# Nanobody design against a Pontibacter jacalin-like lectin domain-containing protein

Target sequence: MELLHWKQENLTSRKYTVSDENGVVGALAFKGWASNDADFSSERINLYFQRKGWLQHDVTICFKDEVIGMSKTSGFGKTTTTLVTGEQFTFGGKASDSSRDLFDEAGSSLMHFEQGSFSNSIGRISIARDIPELTKLLLVATGLYFKHLSQ

Starting nanobody, numbered sequentially: QVQLVESGGGLVQPGGSLRLSCAASGFTRAKYLLLVMGWFRQAPGQGLEAVAAIITLGGETYYADSVKGRFTISRDNSKNTLYLQMNSLRAEDTAVYYCAASKSLVNLGIDAFAYWGQGTLVTVSS

The predicted pose of the binder on its target:
């Protein structure tokens, strides 16, 4: 089990940082003052999230110039991200709390996102099993992005 | 039509070097970037052994302990090609080497590798 911490950097909250025991591992920053487009940056990879579609219900996930996945959110707040390989991850939560999970194709939780007891600007990400570092960063970025949009 | 084709095998003396190549075709550029590519080997009378793997996106690499420091996995994303540079070769490295790919970014076990080449023979002998 690995534990990460997320922090929303200020009251207007256009940027999130993610850290482990050794420091910051990545940051998610929304563009401009009103856009839902966002960049995730880290030493290992950089990702771009862009709202697409006529009603902007879809989100593309890009690495450099390549779309590598697309996310769709249902009317019940469940978001499914499908990579161009066909692999899927699902982000959602229980109606009874503000926590969210990110699930693999088998329905097993890979990550659990939660807010702190005394602040909505900090929280934790619990990682249930060993996964490759690049996969971890992709999924952390995706989960934080959709957690932000659900607020 | 997804296809992996290995090349570069052959006969080499102990202490020598070889470079294996694996040409990947039938993947879009974006799909190729999300693959986990790897090399596996099978010596005569033995089971498959994982040798090295690379996550194409970002280039994170993994090696079996028996090859660390001697073998280097790499890729050229402009050519959709995977490489294995094998240095300081030993008789125990004699095997058929297989290129393989997995579309799972969470499961790096052999059971997740769905695409396989036909193999290239490496013989390390005096």
């Amino acid at each position: 089990m690995e534990l990460l911490h997320w922090k929303q950097e200020n009251l207007t909250s256009r940027k999130y940082t993610v850290s482990d025991e050794n420091g910051v591992v990545g940051a998610l920053a929304f563009k401009g003052w009103a856009s839902n487009d966002a960049d995730f940056s880290s030493e290992r990879i950089n990702l771009y999230f862009q709202r697409k579609g006529w009603l902007q219900h879809d989100v593309t996930i890009c690495f450099k110039d390549e779309v590598i996945g697309m996310s769709k959110t249902s009317g019940f707040g469940k978001t499914t991200t499908t990579l161009v390989t066909g692999e899927q991850f699902t982000f959602g939560g229980k109606a009874s709390d503000s926590s969210r999970d990110l699930f693999d194709e088998a329905g097993s939780s890979l990550m659990h996102f939660e807010q702190g007891s005394f602040s909505n600007s900090i929280g934790r990400i619990s990682i249930a099993r060993d996964i490759p570092e690049l996969t971890k960063l992709l999924l952390v970025a995706t989960g934080l992005y959709f957690k932000h949009l659900s607020q | 039509q997804v296809q992996l084709v290995e090349s570069g095998g052959g006969l080499v003396q102990p202490g020598g070097s070889l470079r294996l190549s694996c040409a990947a075709s039938g993947f879009t550029r974006a799909k190729y970037l999300l693959l986990v590519m790897g090399w596996f080997r099978q010596a005569p009378g033995q089971g498959l052994e994982a040798v090295a793997a690379i996550i194409t996106l970002g280039g994170e690499t993994y090696y079996a302990d028996s090859v660390k420091g001697r073998f280097t996995i790499s890729r050229d994303n402009s050519k959709n090609t995977l490489y294995l540079q094998m240095n300081s070769l030993r008789a125990e490295d004699t095997a058929v080497y297989y290129c393989a790919a997995s579309k799972s970014l969470v499961n790096l076990g052999i059971d997740a590798f769905a695409y396989w080449g036909q193999g290239t023979l490496v013989t390390v002998s005096s």

All structures and effects on binding described here are computed predictions, not measurements.

## CDR1 and CDR3 around target Thr85

The first candidate makes the change Leu34Ala in CDR1, where the leucine rests against target Ile68, Leu83 and Thr85. The modelled interface deteriorates sharply. No reliable binding pose emerges, probably because alanine is too short to cover this largely hydrophobic patch.

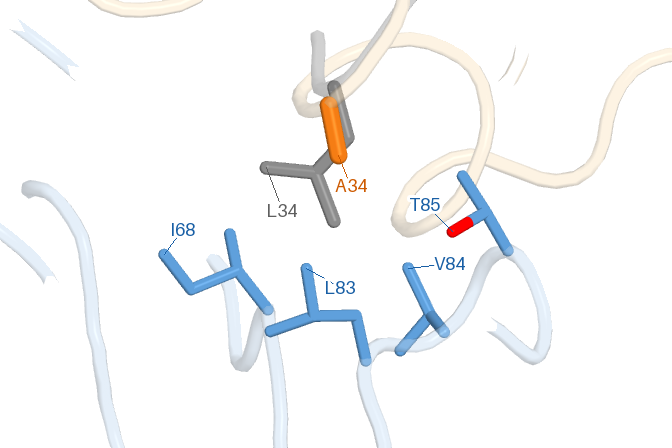
Leu34Ala, overlaid on the earlier pose, with the old side chain gray, the new one orange, and target Ile68, Leu83, Val84 and Thr85 blue. In every panel, a dashed line is a polar contact in that particular model; the description keeps to bonds found in a majority of the models.

Leu105Thr replaces a CDR3 leucine that touches target Leu83 and Thr135 and hydrogen-bonds through its backbone to target Glu87 and Thr135. This is predicted to be very harmful. The nanobody's placement becomes uncertain, suggesting that a short, polar side chain cannot replace the leucine's packing.

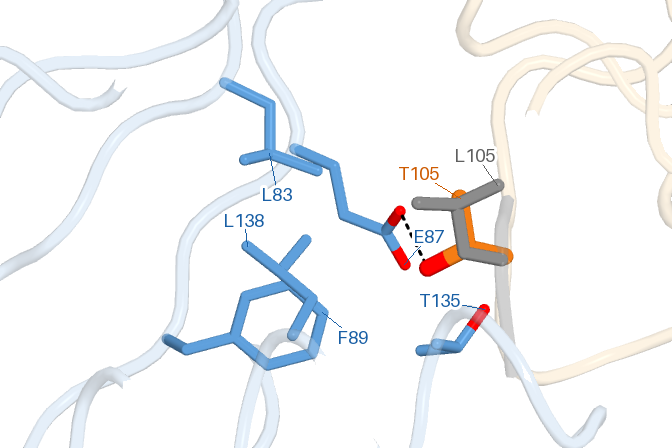
Leu105Thr among target Leu83, Glu87, Phe89, Thr135 and Leu138.

Lys103Gly/Phe113Tyr alters two CDR3 residues: the lysine lies against target Thr85, while the phenylalanine has no lasting target contact. The modelled interface improves, and this candidate becomes the working design. Gly103 makes a backbone hydrogen bond to target Thr85, and Tyr113 remains unengaged. Binder Leu57 gains target Leu134, while binder Lys31 and Leu105 lose target Val84 and Leu83, respectively. Glycine may let the loop settle closer, but this pair alone cannot assign the credit.

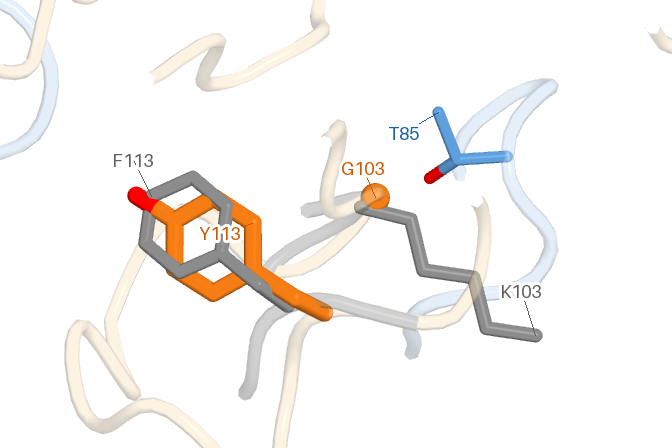
Lys103Gly/Phe113Tyr with target Thr85.

Gly103Lys restores the lysine in place of the glycine bonded to target Thr85, leaving Tyr113 as it is. The result is a poorer predicted binder than the working design. Packing on the threonine again replaces the hydrogen bond. Since only position 103 differs, the glycine evidently makes a contribution of its own.

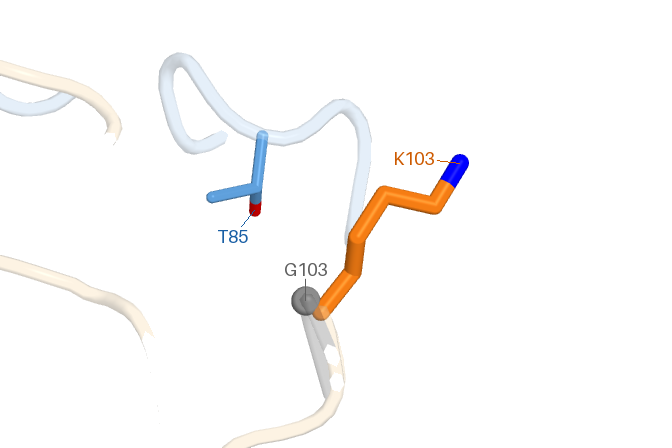
Gly103Lys beside target Thr85.

## CDR1 near target Val84 and Glu66

Ala30Trp enlarges a residue that sits against target Val84. The change is computed to be strongly unfavorable. The complex has no dependable pose, plausibly because the indole ring needs more room than this spot offers.

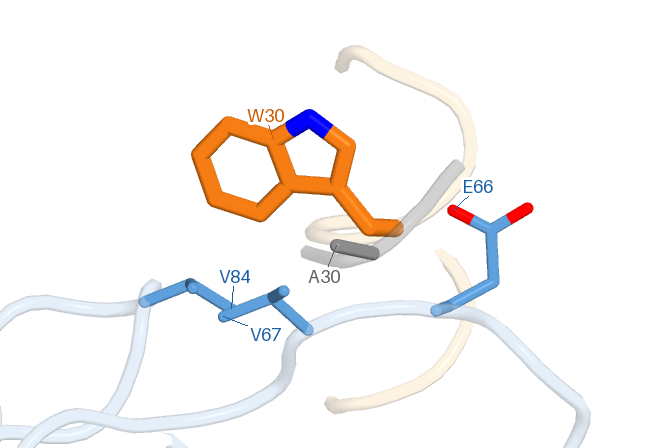
Ala30Trp near target Glu66, Val67 and Val84.

Arg29Asn exchanges an arginine that lies along target Glu66 and forms a salt bridge with it. This is expected to reduce affinity. Asparagine only grazes the glutamate, and the loss of both reach and positive charge is the likely cause.

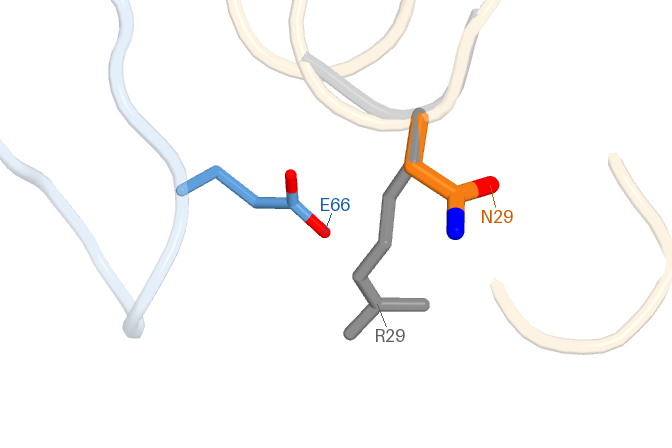
Arg29Asn beside target Glu66.

## CDR3 along target Thr85 and Glu87

Ser104Lys replaces a serine hydrogen-bonded to target Glu87. The candidate is a better predicted binder and becomes the working design. Lys104 runs along target Glu87 and forms a salt bridge with target Glu105, so a long, positive side chain appears to suit this acidic patch. Binder Val106 gains a backbone hydrogen bond to target Glu87 and contact with target Leu110, and binder Lys31 regains target Val84. In exchange, binder Glu60, Leu105 and Leu108 give up some interactions.

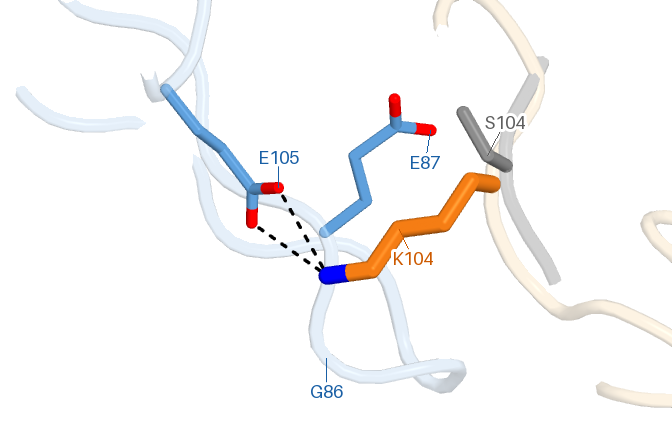
Ser104Lys with target Gly86, Glu87 and Glu105.

Gly103Glu adds an acidic side chain where the backbone bonds to target Thr85. The modelled interface deteriorates. Glutamate keeps that bond and leans on the threonine, and binder Leu108 regains target Pro132, but binder Val106 loses its backbone bond to target Glu87. The added side chain may shift the rest of the loop.

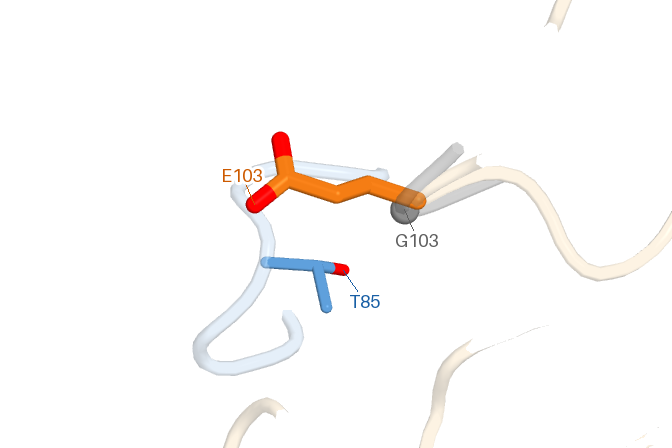
Gly103Glu beside target Thr85.

## CDR2 near target Arg44 and Pro132

In CDR2, Gly58Asp changes a glycine whose backbone hydrogen-bonds to target Arg44. It is predicted to be harmful. The aspartate loses that bond and meets target Leu134 without pairing with the arginine. A hydrophobic neighbor probably offers its charge little compensation for leaving water.

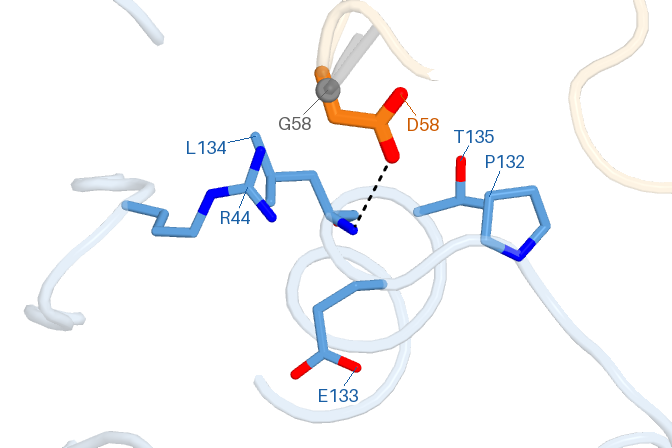
Gly58Asp with target Arg44, Pro132, Glu133, Leu134 and Thr135.

Ile55Glu puts a charge where isoleucine rests on target Pro132. Affinity is expected to fall steeply. The nanobody can no longer be placed with confidence, consistent with the proline ring needing a nonpolar partner.

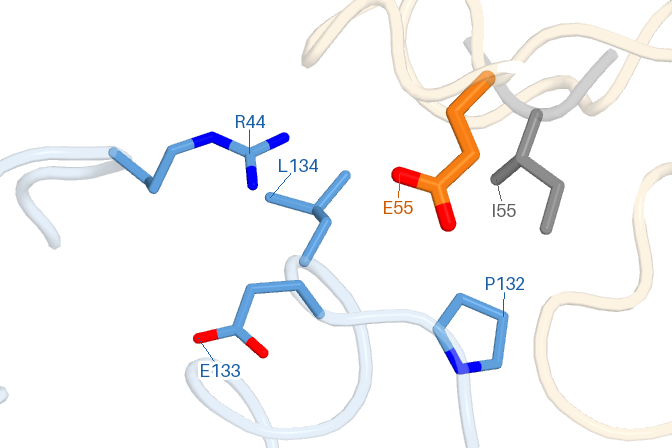
Ile55Glu near target Arg44, Pro132, Glu133 and Leu134.

## Target Phe63 and the surface under CDR3

Leu33Tyr changes the CDR1 leucine that touches target Phe63, Lys64 and Glu66. This makes a much poorer predicted binder. Tyrosine touches the same residues, so the contacts do not explain the drop.

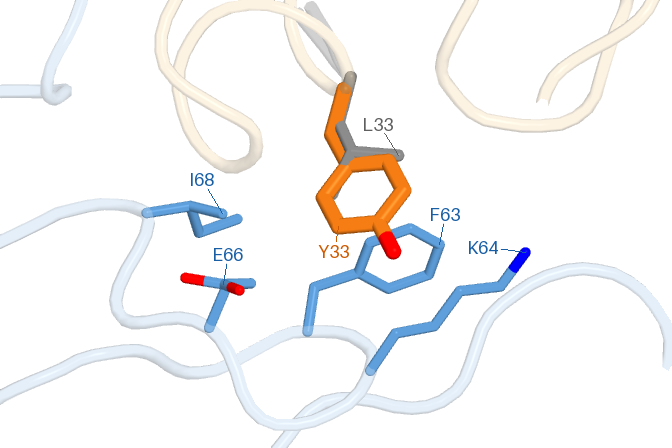
Leu33Tyr among target Phe63, Lys64, Glu66 and Ile68.

Arg29Asn/Leu105Gly replaces both the arginine paired with target Glu66 and the leucine that contacts target Thr135 and bonds through its backbone to target Glu87. The pair is computed to be highly unfavorable. No convincing pose remains. Arg29Asn is already a predicted liability alone, and removing the leucine side chain probably adds to the damage.

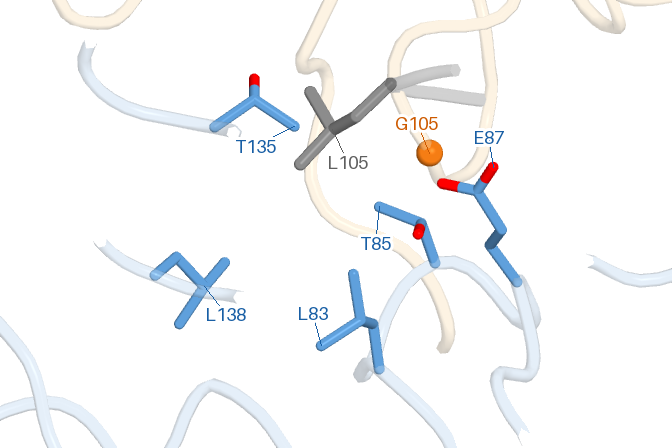
Leu105Gly, overlaid on the earlier pose, with target Leu83, Thr85, Glu87, Thr135 and Leu138.

Leu33Tyr/Lys104Tyr substitutes tyrosine for the leucine against target Phe63, Lys64 and Glu66 and for the lysine spanning target Glu87 and Glu105. The modelled interface deteriorates severely, leaving the binding pose unresolved. Tyrosine cannot make the lysine's salt bridge, but Leu33Tyr alone causes a large predicted loss, so the share due to position 104 is unknown.

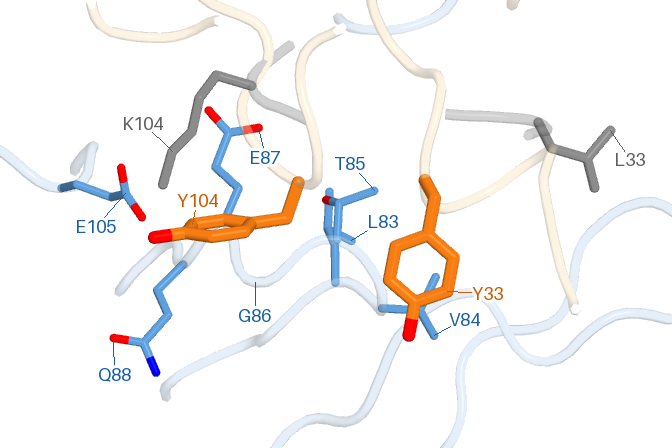
Leu33Tyr/Lys104Tyr, overlaid on the earlier pose, with target Leu83 through Gln88 and Glu105.

Gly58Val/Leu105Ile introduces beta-branched residues at the glycine bonded to target Arg44 and the leucine engaging target Glu87 and Thr135. Together they are expected to reduce affinity greatly. Val58 keeps the backbone bond and touches target Leu134, while Ile105 adds packing on target Leu83 and Phe89 and a backbone bond to target Thr135. Among other shifts, binder Leu33 loses target Lys64 and Glu66. The local gains may come at CDR1's expense, although neither change can be blamed individually.

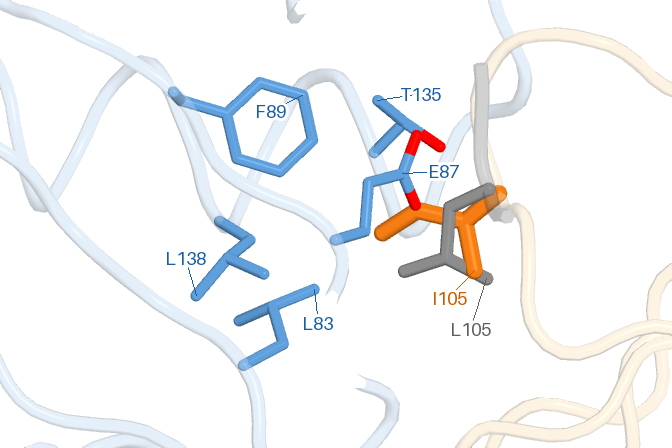
Leu105Ile among target Leu83, Glu87, Phe89, Thr135 and Leu138.

Leu33Val shortens the side chain lying across target Phe63, Lys64 and Glu66. The change is computed to be unfavorable. Valine reaches only the phenylalanine. With the larger tyrosine also faring poorly, the site seems to prefer leucine's particular size and shape.

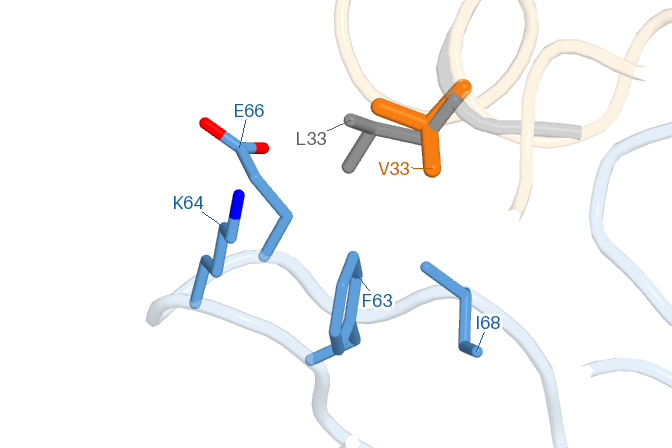
Leu33Val among target Phe63, Lys64, Glu66 and Ile68.

## The CDR3 backbone and neighboring contacts

Gly103His places a ring at the glycine that bonds to target Thr85. It is predicted to be very harmful. Like glutamate, histidine retains the bond and presses on the threonine, while binder Val106 loses its backbone bond to target Glu87. Lysine, glutamate and histidine all fall short here, which points to limited space or backbone geometry more than to charge.

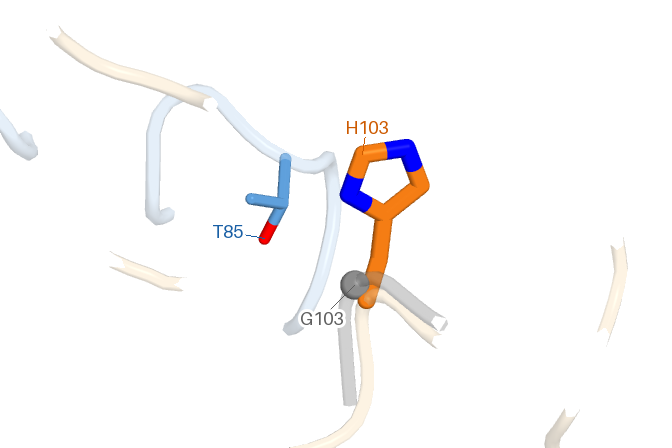
Gly103His beside target Thr85.

Val106Leu lengthens a residue that touches target Phe89 and Leu110 and bonds through its backbone to target Glu87. This is expected to enhance affinity, and it joins the working design. Leucine keeps those interactions, extends to target Ile131 and Leu139, and adds a backbone hydrogen bond to target Arg129. Better filling of this hydrophobic pocket probably outweighs the loss of binder Glu60's hydrogen bond to the backbone of target Glu133.

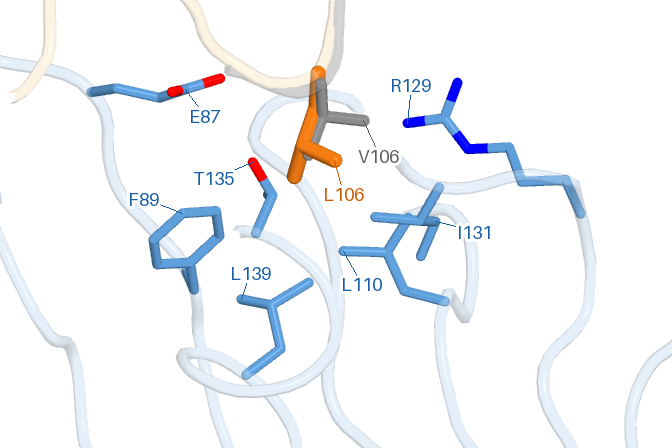
Val106Leu with target Glu87, Phe89, Leu110, Arg129, Ile131 and Leu139.

Glu60Asp/Lys104Ser shortens the CDR2 glutamate resting on target Pro132 and the lysine that lies along target Glu87 and pairs with target Glu105. The candidate is a far poorer predicted binder. Asp60 forms a salt bridge with target Arg44 and touches target Leu134, while Ser104 hydrogen-bonds to target Glu87. However, the lysine's salt bridge and binder Leu106's backbone bonds disappear, and binder Arg75 approaches the like-charged target Lys64. These costs plausibly exceed the gains, though the two changes are not separated here.

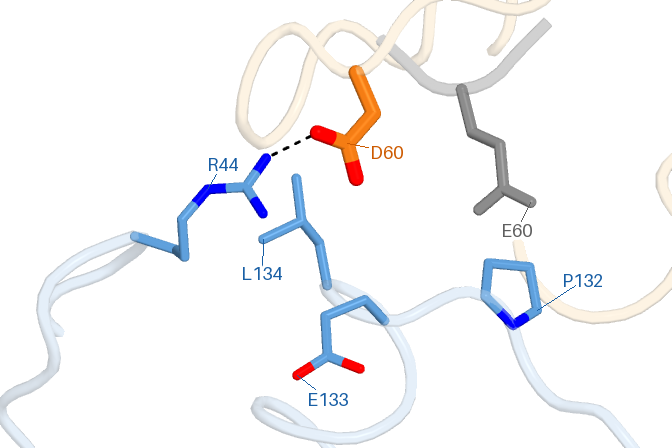
Glu60Asp with target Arg44, Pro132, Glu133 and Leu134.

## The whole interface

The best design carries Lys103Gly/Ser104Lys/Val106Leu/Phe113Tyr. It is a far better predicted binder than the starting nanobody, and its interface is modelled with confidence.

Final sequence: QVQLVESGGGLVQPGGSLRLSCAASGFTRAKYLLLVMGWFRQAPGQGLEAVAAIITLGGETYYADSVKGRFTISRDNSKNTLYLQMNSLRAEDTAVYYCAASGKLLNLGIDAYAYWGQGTLVTVSS

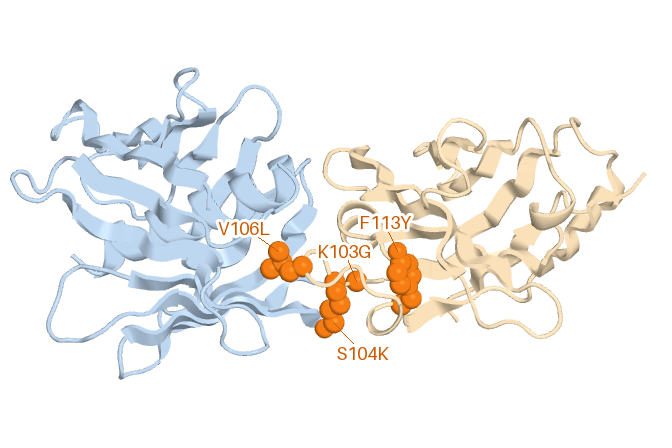
The final complex, with the target pale blue, the binder pale orange and the side chains that differ from the start as orange spheres.

The predictions favor a CDR3 whose backbone hydrogen-bonds to target Thr85, Glu87 and Arg129. That loop does best with glycine at 103, lysine at 104 to reach target Glu105, leucine at 105 against target Thr135, and leucine at 106 in the pocket of target Phe89, Leu110, Ile131 and Leu139. Binder Tyr113 has no demonstrated benefit of its own.

In CDR1, they favor a long, positive Arg29 opposite target Glu66, Leu33 against target Phe63, and Leu34 over target Ile68 and Leu83. In CDR2, they favor nonpolar Ile55 on target Pro132 and keeping Gly58, while the unvaried Leu57 covers target Phe63 and Leu134.

The predictions argue against bulk at binder positions 30 and 103, acidic residues at 55 and 58, tyrosine at 33, and shorter replacements for the leucines at 33, 34 and 105. They also disfavor new local contacts that come at the cost of CDR1 packing or the backbone hydrogen bonds of CDR3.